Designing a minibinder against the signal transduction protein TRAP

The target is the signal transduction protein TRAP from Aliicoccus persicus.

Target sequence: MYAVNGSLTAVDGKVEELKGYLLDASEHMNDVENCYCYLVGENEDDPNSVYIVEIWEDKTAHEASLQLDVFRDLIEKAKPIIAGMDNFPTVNVIGGKLIGR

Starting binder sequence: SFEGAVEEVFKAQGMSEEDVEELAKEAFKDSPKSFKKFMELFKKQVKKAEAAANDPNASEDEVEYELSGLMMMIEILAARLKERKKN

Modelled complex:
């Protein structure tokens, strides 16, 4: 499994709209077989940012997801209200527990 | 190693790091908080991309990942400037 996480910071006053776009993207991931986890969250110490936690079957699955028309269309709508992004190092998962078992 | 890859991204975009700051001032003119945050994260991403590009042990995939993050931040500026022209 391949884990990807990071955050997107909204233009001031736009975080609820940004959450909406990312939650819409997360719903489309229900149709993506090799996506195991796509979580959209918040951090109270960084209230203008949206945090995303992703788990994919492998790196190729994640790379293929970036080409999905539905995901690309939602991201293009979001770009004008994004003020920054911060990605953490990708993780090759060597073990652990995944919710939904 | 991929020495010079970060400079090639800037050259391909026809800009310098100083140009990015000027563009960000315009893109986020109505939001000083957004400007400050963008510049903080942009400088962080430049450092991450430079570290990966100059690391002889970094894989091609690791370097591409960090360069794509840098390119996305430049695209964010372009998208924001385009949105402001509509208004």
């Amino acid at each position: 499994m391949y884990a990807v996480n990071g955050s997107l910071t909204a233009v001031d006053g736009k975080v609820e709209e940004l959450k909406g776009y990312l939650l819409d993207a997360s719903e489309h991931m229900n149709d993506v077989e090799n996506c195991y986890c796509y979580l959209v969250g918040e951090n109270e110490d960084d209230p203008n940012s949206v945090y995303i936690v992703e788990i994919w079957e492998d790196k190729t699955a994640h790379e293929a997801s970036l080409q999905l028309d539905v995901f690309r269309d939602l991201i293009e709508k979001a770009k004008p209200i994004i003020a920054g992004m911060d990605n953490f190092p990708t993780v090759n998962v060597i073990g652990g527990k995944l919710i939904g078992r | 190693s991929f020495e010079g890859a970060v400079e090639e991204v800037f050259k391909a975009q026809g800009m310098s790091e100083e140009d990015v700051e000027e563009l960000a001032k315009e893109a986020f003119k109505d939001s000083p908080k957004s400007f400050k945050k963008f510049m903080e994260l942009f400088k962080k991403q430049v450092k991450k991309a430079e570290a990966a590009a100059n690391d002889p042990n970094a894989s091609e995939d690791e370097v591409e990942y960090e360069l794509s993050g840098l390119m996305m931040m430049i695209e964010i500026l372009a998208a924001r400037l385009k949105e402001r022209k509509k208004n």

Every structure and binding change here comes from a computational model assessing predicted interfaces, and none is measured.

Round 1. With S34N and E75L, computed binding falls steeply, and the starting design remains the baseline. S34, on binder helix 3, hydrogen-bonds to the backbone of target D12, while E75, on helix 4, forms a salt bridge with target K79. Leucine cannot pair charges, but the model cannot place this variant reliably, so the cause is uncertain.

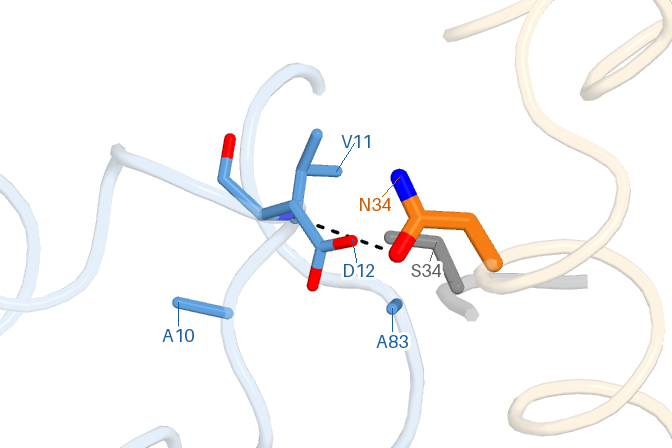
S34N near target A10, V11, D12 and A83, with the old side chain gray, the new one orange and target residues blue. Here and below, any dashes link polar atoms that lie close in one sampled model; only those that persist from model to model count as bonds in the text.

Round 2. K37R, K44E and E75D are predicted to weaken binding. R37 still rests against target T9, and D75 keeps the salt bridge to target K79. On helix 3, however, E44 loses lysine's packing and salt bridge with target D86. Facing one acid with another is the likeliest problem.

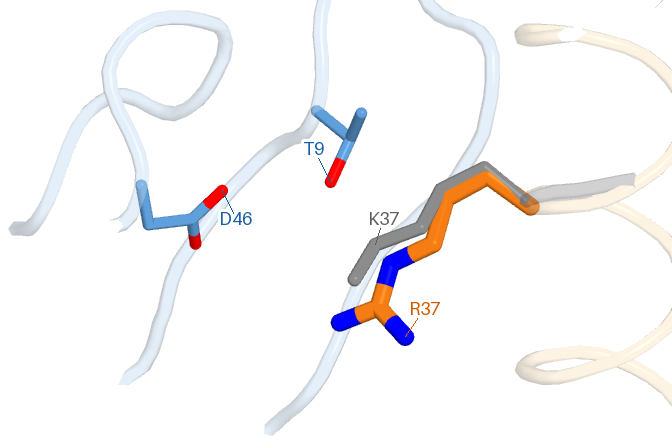
K37R with target T9 and D46.

Round 3. G69A and I76L, both on helix 4, are predicted to tighten binding and enter the baseline. Leucine keeps isoleucine's contact with target I82 and also reaches target K79. Position 69 only grazes target M85 either way, though alanine generally steadies a helix better than glycine. Either change could contribute.

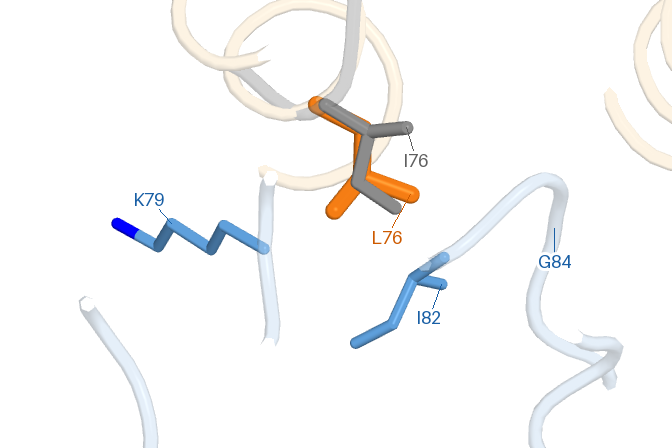
I76L with target K79, I82 and G84.

Round 4. F38Y, E75Y and E83F are far inferior by the score. In the baseline, binder F38 lies against target A83, E75 pairs with target K79, and E83 touches target P80. The mutations add bulk and remove two negative charges, but without a dependable modelled complex their effects cannot be separated.

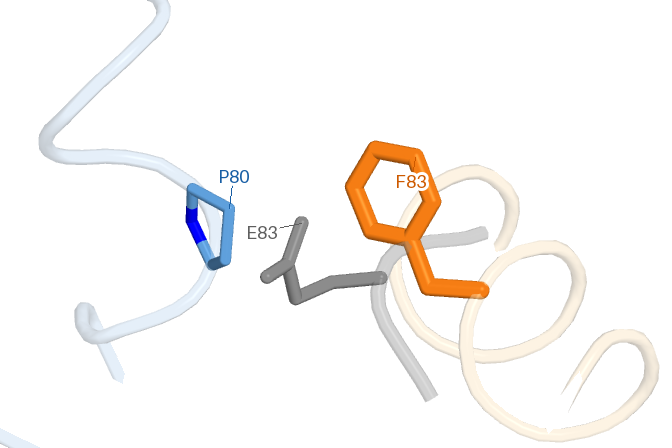
E83F near target P80, overlaid on the earlier design's pose.

Round 5. F28W, A79F and R80S are predicted to be very damaging, leaving the binder's placement uncertain. F28, on helix 2, normally covers target V11 and A83, and binder A79 sits against target K79. Larger rings may crowd both spots. Serine is probably too short to replace R80, which contacts target V11 and hydrogen-bonds to the target's P80 backbone.

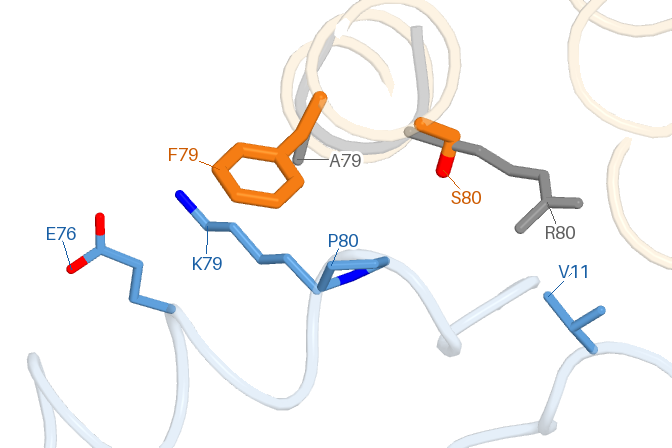
A79F and R80S with target V11, E76, K79 and P80.

Round 6. L41H and Y65Q are predicted to be tolerated, with no clear gain, so the baseline stays. On helix 3, H41 gives up leucine's contact with target D86 but hydrogen-bonds to the target's M85 backbone. On helix 4, Q65 keeps touching target T90 and adds hydrogen bonds to it and target Y2. Binder F38 gains a backbone hydrogen bond, while K44 and D61 lose packing, so gains and losses may cancel.

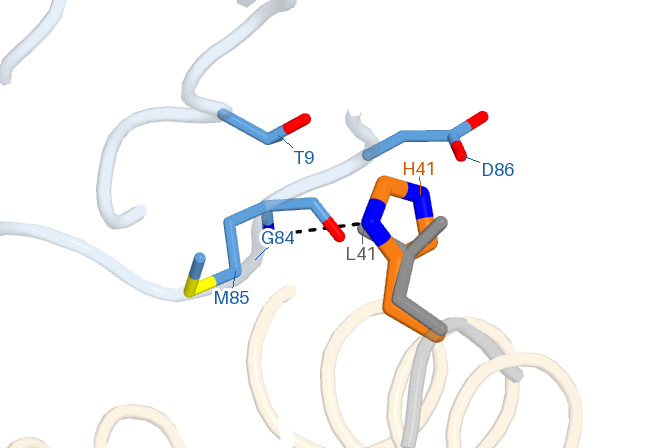
L41H with target T9, G84, M85 and D86.

Round 7. F28I, K44I and E83N send computed binding sharply down, and no reliable complex emerges. Isoleucine may cover target V11 and A83 less well than the F28 ring, and it cannot replace K44's salt bridge to target D86. N83 also shortens the side chain beside target P80.

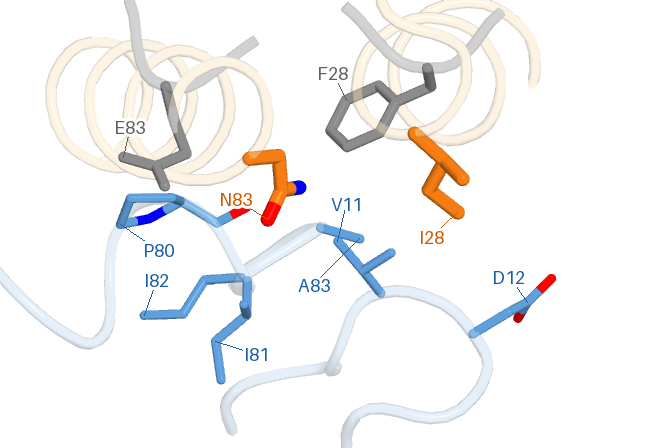
F28I and E83N overlaid on the earlier pose, with target V11, D12, P80, I81, I82 and A83.

Round 8. The variant with F28V, Y65T and M72E is predicted to bind far more weakly. Its orientation is unresolved, but the baseline offers clues. Valine and threonine shrink side chains that touch target V11 and A83, and target T90, respectively. Glutamate puts a charge where M72, on helix 4, meets target K79 and the nonpolar M85.

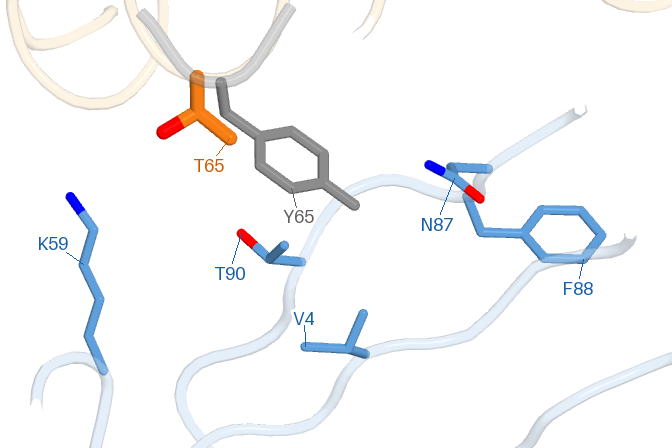
Y65T overlaid on the earlier pose, with target V4, K59, N87, F88 and T90.

Round 9. L76A and R80K lower computed binding greatly, with no trustworthy placement. Alanine probably leaves a gap where L76 meets target K79 and I82. Lysine keeps R80's charge but lacks its broad guanidinium group, so it may not reproduce the contacts with target V11 and P80.

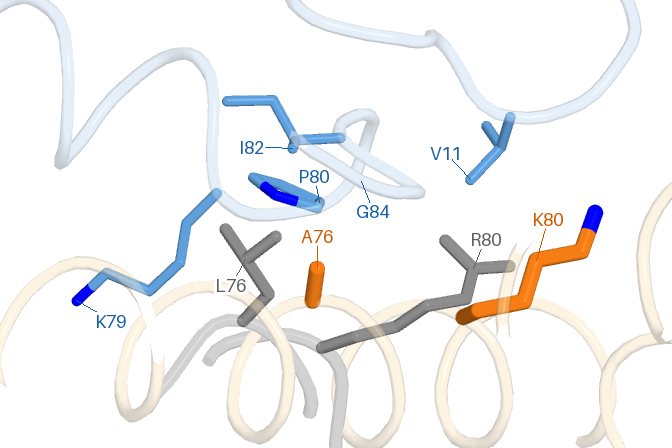
L76A and R80K with target V11, K79, P80, I82 and G84.

Round 10. L76T and A79W score far below the baseline, and the model finds no convincing arrangement. Threonine offers target I82 less nonpolar surface than leucine does, while tryptophan may not fit where alanine approaches target K79.

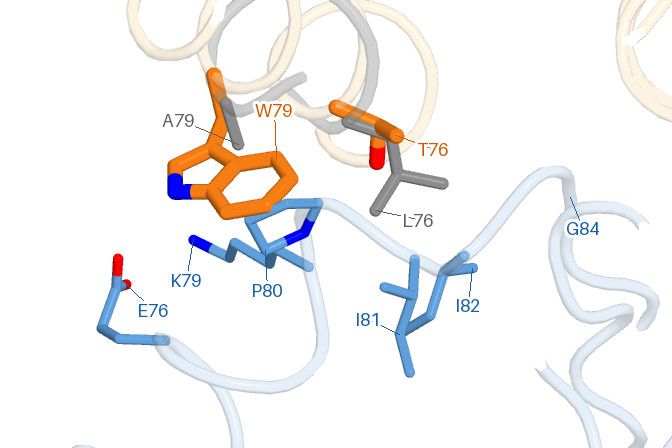
L76T and A79W overlaid on the earlier pose, with target E76, K79, P80, I81, I82 and G84.

Round 11. For S31N, E75P and E83L, predicted binding is much weaker and the geometry uncertain. S31, in a binder loop, only brushes target D12, and E83 touches target P80. Proline is the natural suspect: it removes E75's salt bridge to target K79 and, lacking a backbone NH, may disrupt helix 4.

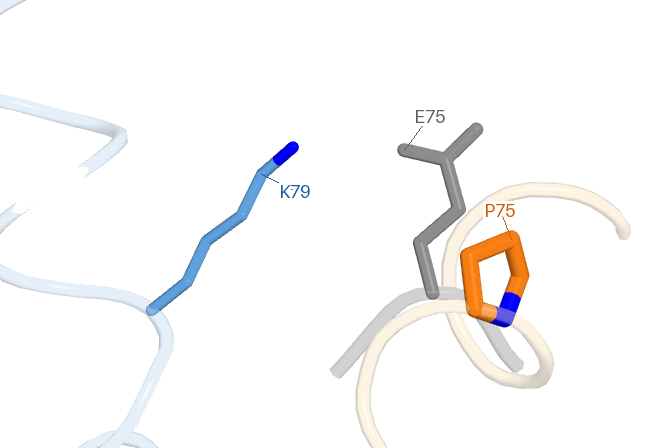
E75P near target K79, overlaid on the earlier pose.

Round 12. Y65Q and L76I are predicted to bind more weakly together. Q65 hydrogen-bonds to target Y2 but, unlike in round 6, no longer contacts target T90. I76 keeps target I82 and loses target K79. This fits a preference for leucine at 76, without isolating it.

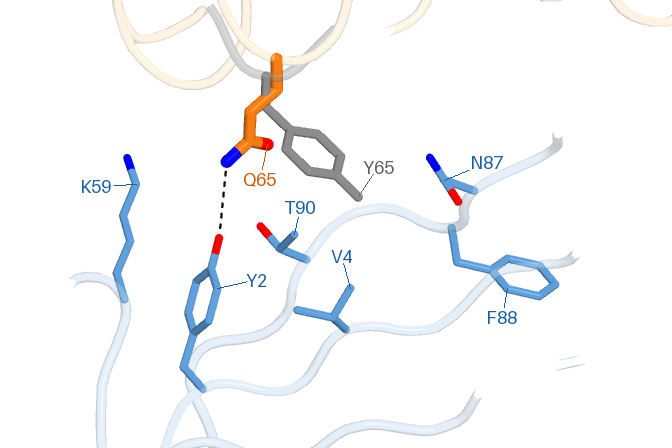
Y65Q with target Y2, V4, K59, N87, F88 and T90.

Round 13. K48N and M72Y bring a large drop in computed binding. Y72 still lies against target K79 and M85. On helix 3, N48 loses lysine's salt bridge to target D86 and its hydrogen bond to the target's N87 backbone. Asparagine's shorter reach may explain the drop, although tyrosine's hydroxyl could also carry a cost.

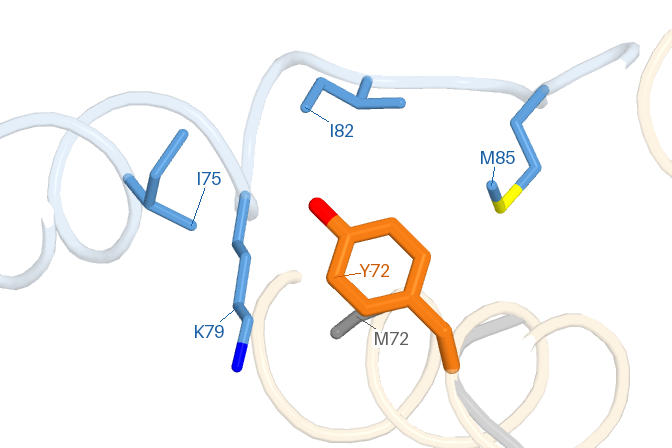
M72Y with target I75, K79, I82 and M85.

Round 14. F38S and R80W are predicted to be severely damaging, and the binding mode is undetermined. Serine removes the ring that meets target A83, while rigid tryptophan is unlikely to mimic arginine's hydrogen bond to the target's P80 backbone.

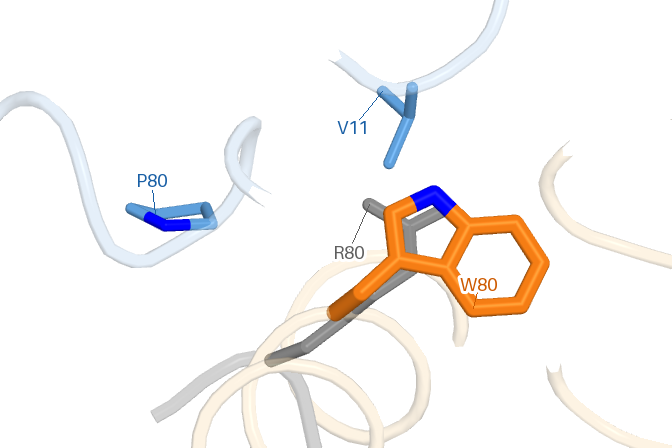
R80W with target V11 and P80.

Round 15. With K44R and M72H, computed binding goes down. R44 keeps the salt bridge to target D86 but not the packing. H72 loses target K79 and scarcely reaches target M85, which suggests that a small polar ring fills this site poorly. A new contact between binder L76 and target G84 apparently does not compensate.

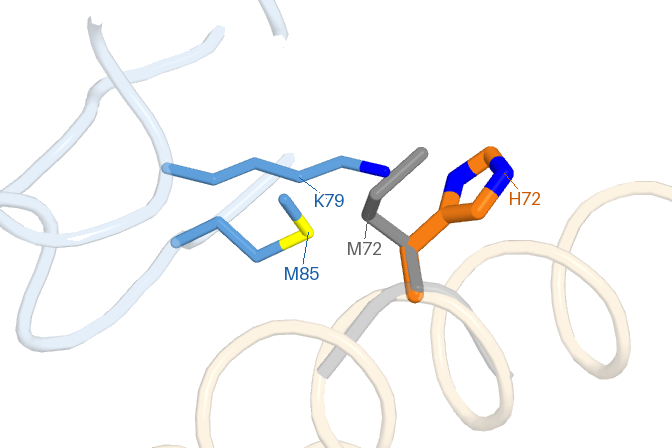
M72H with target K79 and M85.

Round 16. Q45H, E64K and M72F are predicted to be advantageous and join the baseline. On helix 3, Q45 has no lasting target contact, whereas H45 lies against target M85 and hydrogen-bonds to its backbone. F72 retains target K79 and M85 and adds target L8, a good setting for a nonpolar ring. Position 64, on helix 4, stays out of steady contact. Binder K48 trades its salt bridge for a hydrogen bond to target N87, Y65 bonds to the target's F88 backbone, M73 reaches target G84, and K44 loses some packing. H45 and F72 both plausibly help.

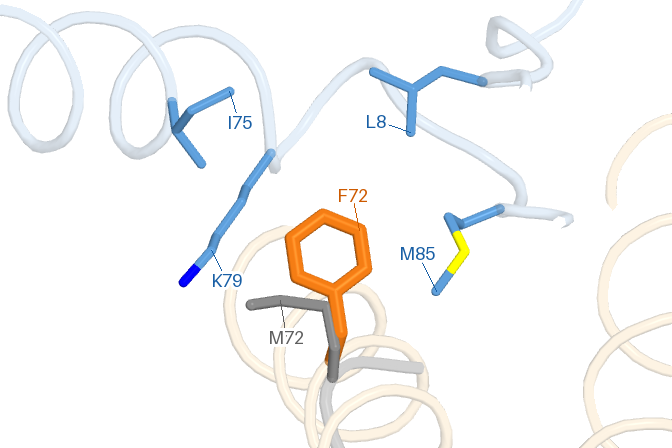
M72F with target L8, I75, K79 and M85.

Round 17. K44L and D61K are inferior by the score. They remove the salt bridges to target D86 and K59, respectively, and the new side chains hardly meet those partners. K61, on helix 4, may be repelled by the target lysine. Contacts from binder K48, Y65 and F72 also disappear, suggesting a wider loosening.

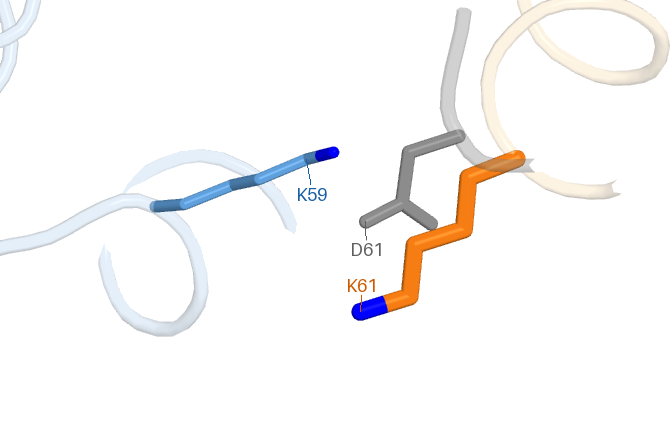
D61K with target K59.

Round 18. F28Q, K48L and A79Q make predicted binding far weaker, with no credible docking. Q28 brings a polar group to the nonpolar target V11 and A83, and L48 cannot make lysine's hydrogen bond to target N87. Q79 may be too long for alanine's place against target K79 and P80.

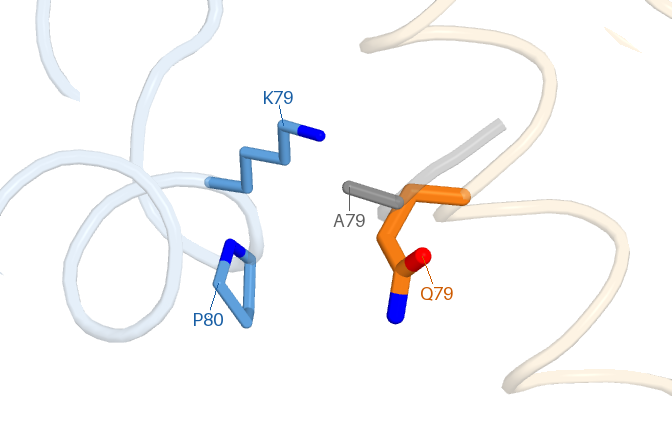
A79Q with target K79 and P80.

Round 19. Computed binding drops heavily with Y65Q, E75Y and L76M, and the complex cannot be modelled with confidence. The mutations replace tyrosine's contacts with target N87, F88 and T90, the salt bridge to target K79, and leucine's fit against target K79, I82 and G84. Since Y65Q was tolerated in an earlier combination, the other two may matter more.

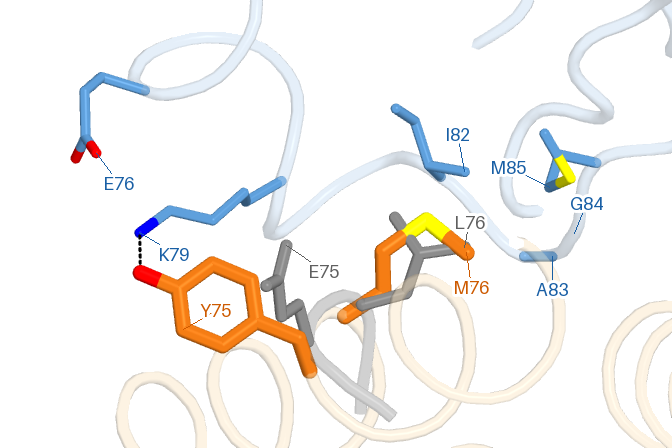
L76M and E75Y with target E76, K79, I82, A83, G84 and M85.

The best design comes from round 16 and carries Q45H, E64K, G69A, M72F and I76L. Its interface is confidently modelled, and it is predicted to bind far more tightly than the start.

Final binder sequence: SFEGAVEEVFKAQGMSEEDVEELAKEAFKDSPKSFKKFMELFKKHVKKAEAAANDPNASEDEVKYELSALMFMIELLAARLKERKKN

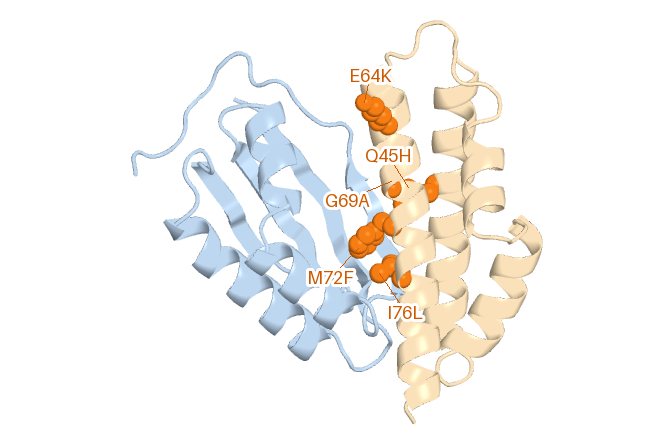
The final complex, with the target pale blue, the binder pale orange and side chains that differ from the start as orange spheres.

Because mutations always came in groups, each preference is an inference. The predictions favor a nonpolar core: binder F72 against target L8, K79 and M85, L76 against target K79, I82 and G84, and F28 and F38 around target A83. Exposed target backbone offers hydrogen bonds, at D12 for binder S34, M85 for H45, F88 for Y65 and P80 for R80.

Around that core, the predictions favor matched charges and long reach: binder K44 toward target D86, K48 toward target N87, and the acids D61 and E75 toward target K59 and K79. They disfavor removing or reversing those charges, shrinking the core side chains, putting polar groups at binder positions 28, 72 or 76, enlarging A79, and placing proline in helix 4.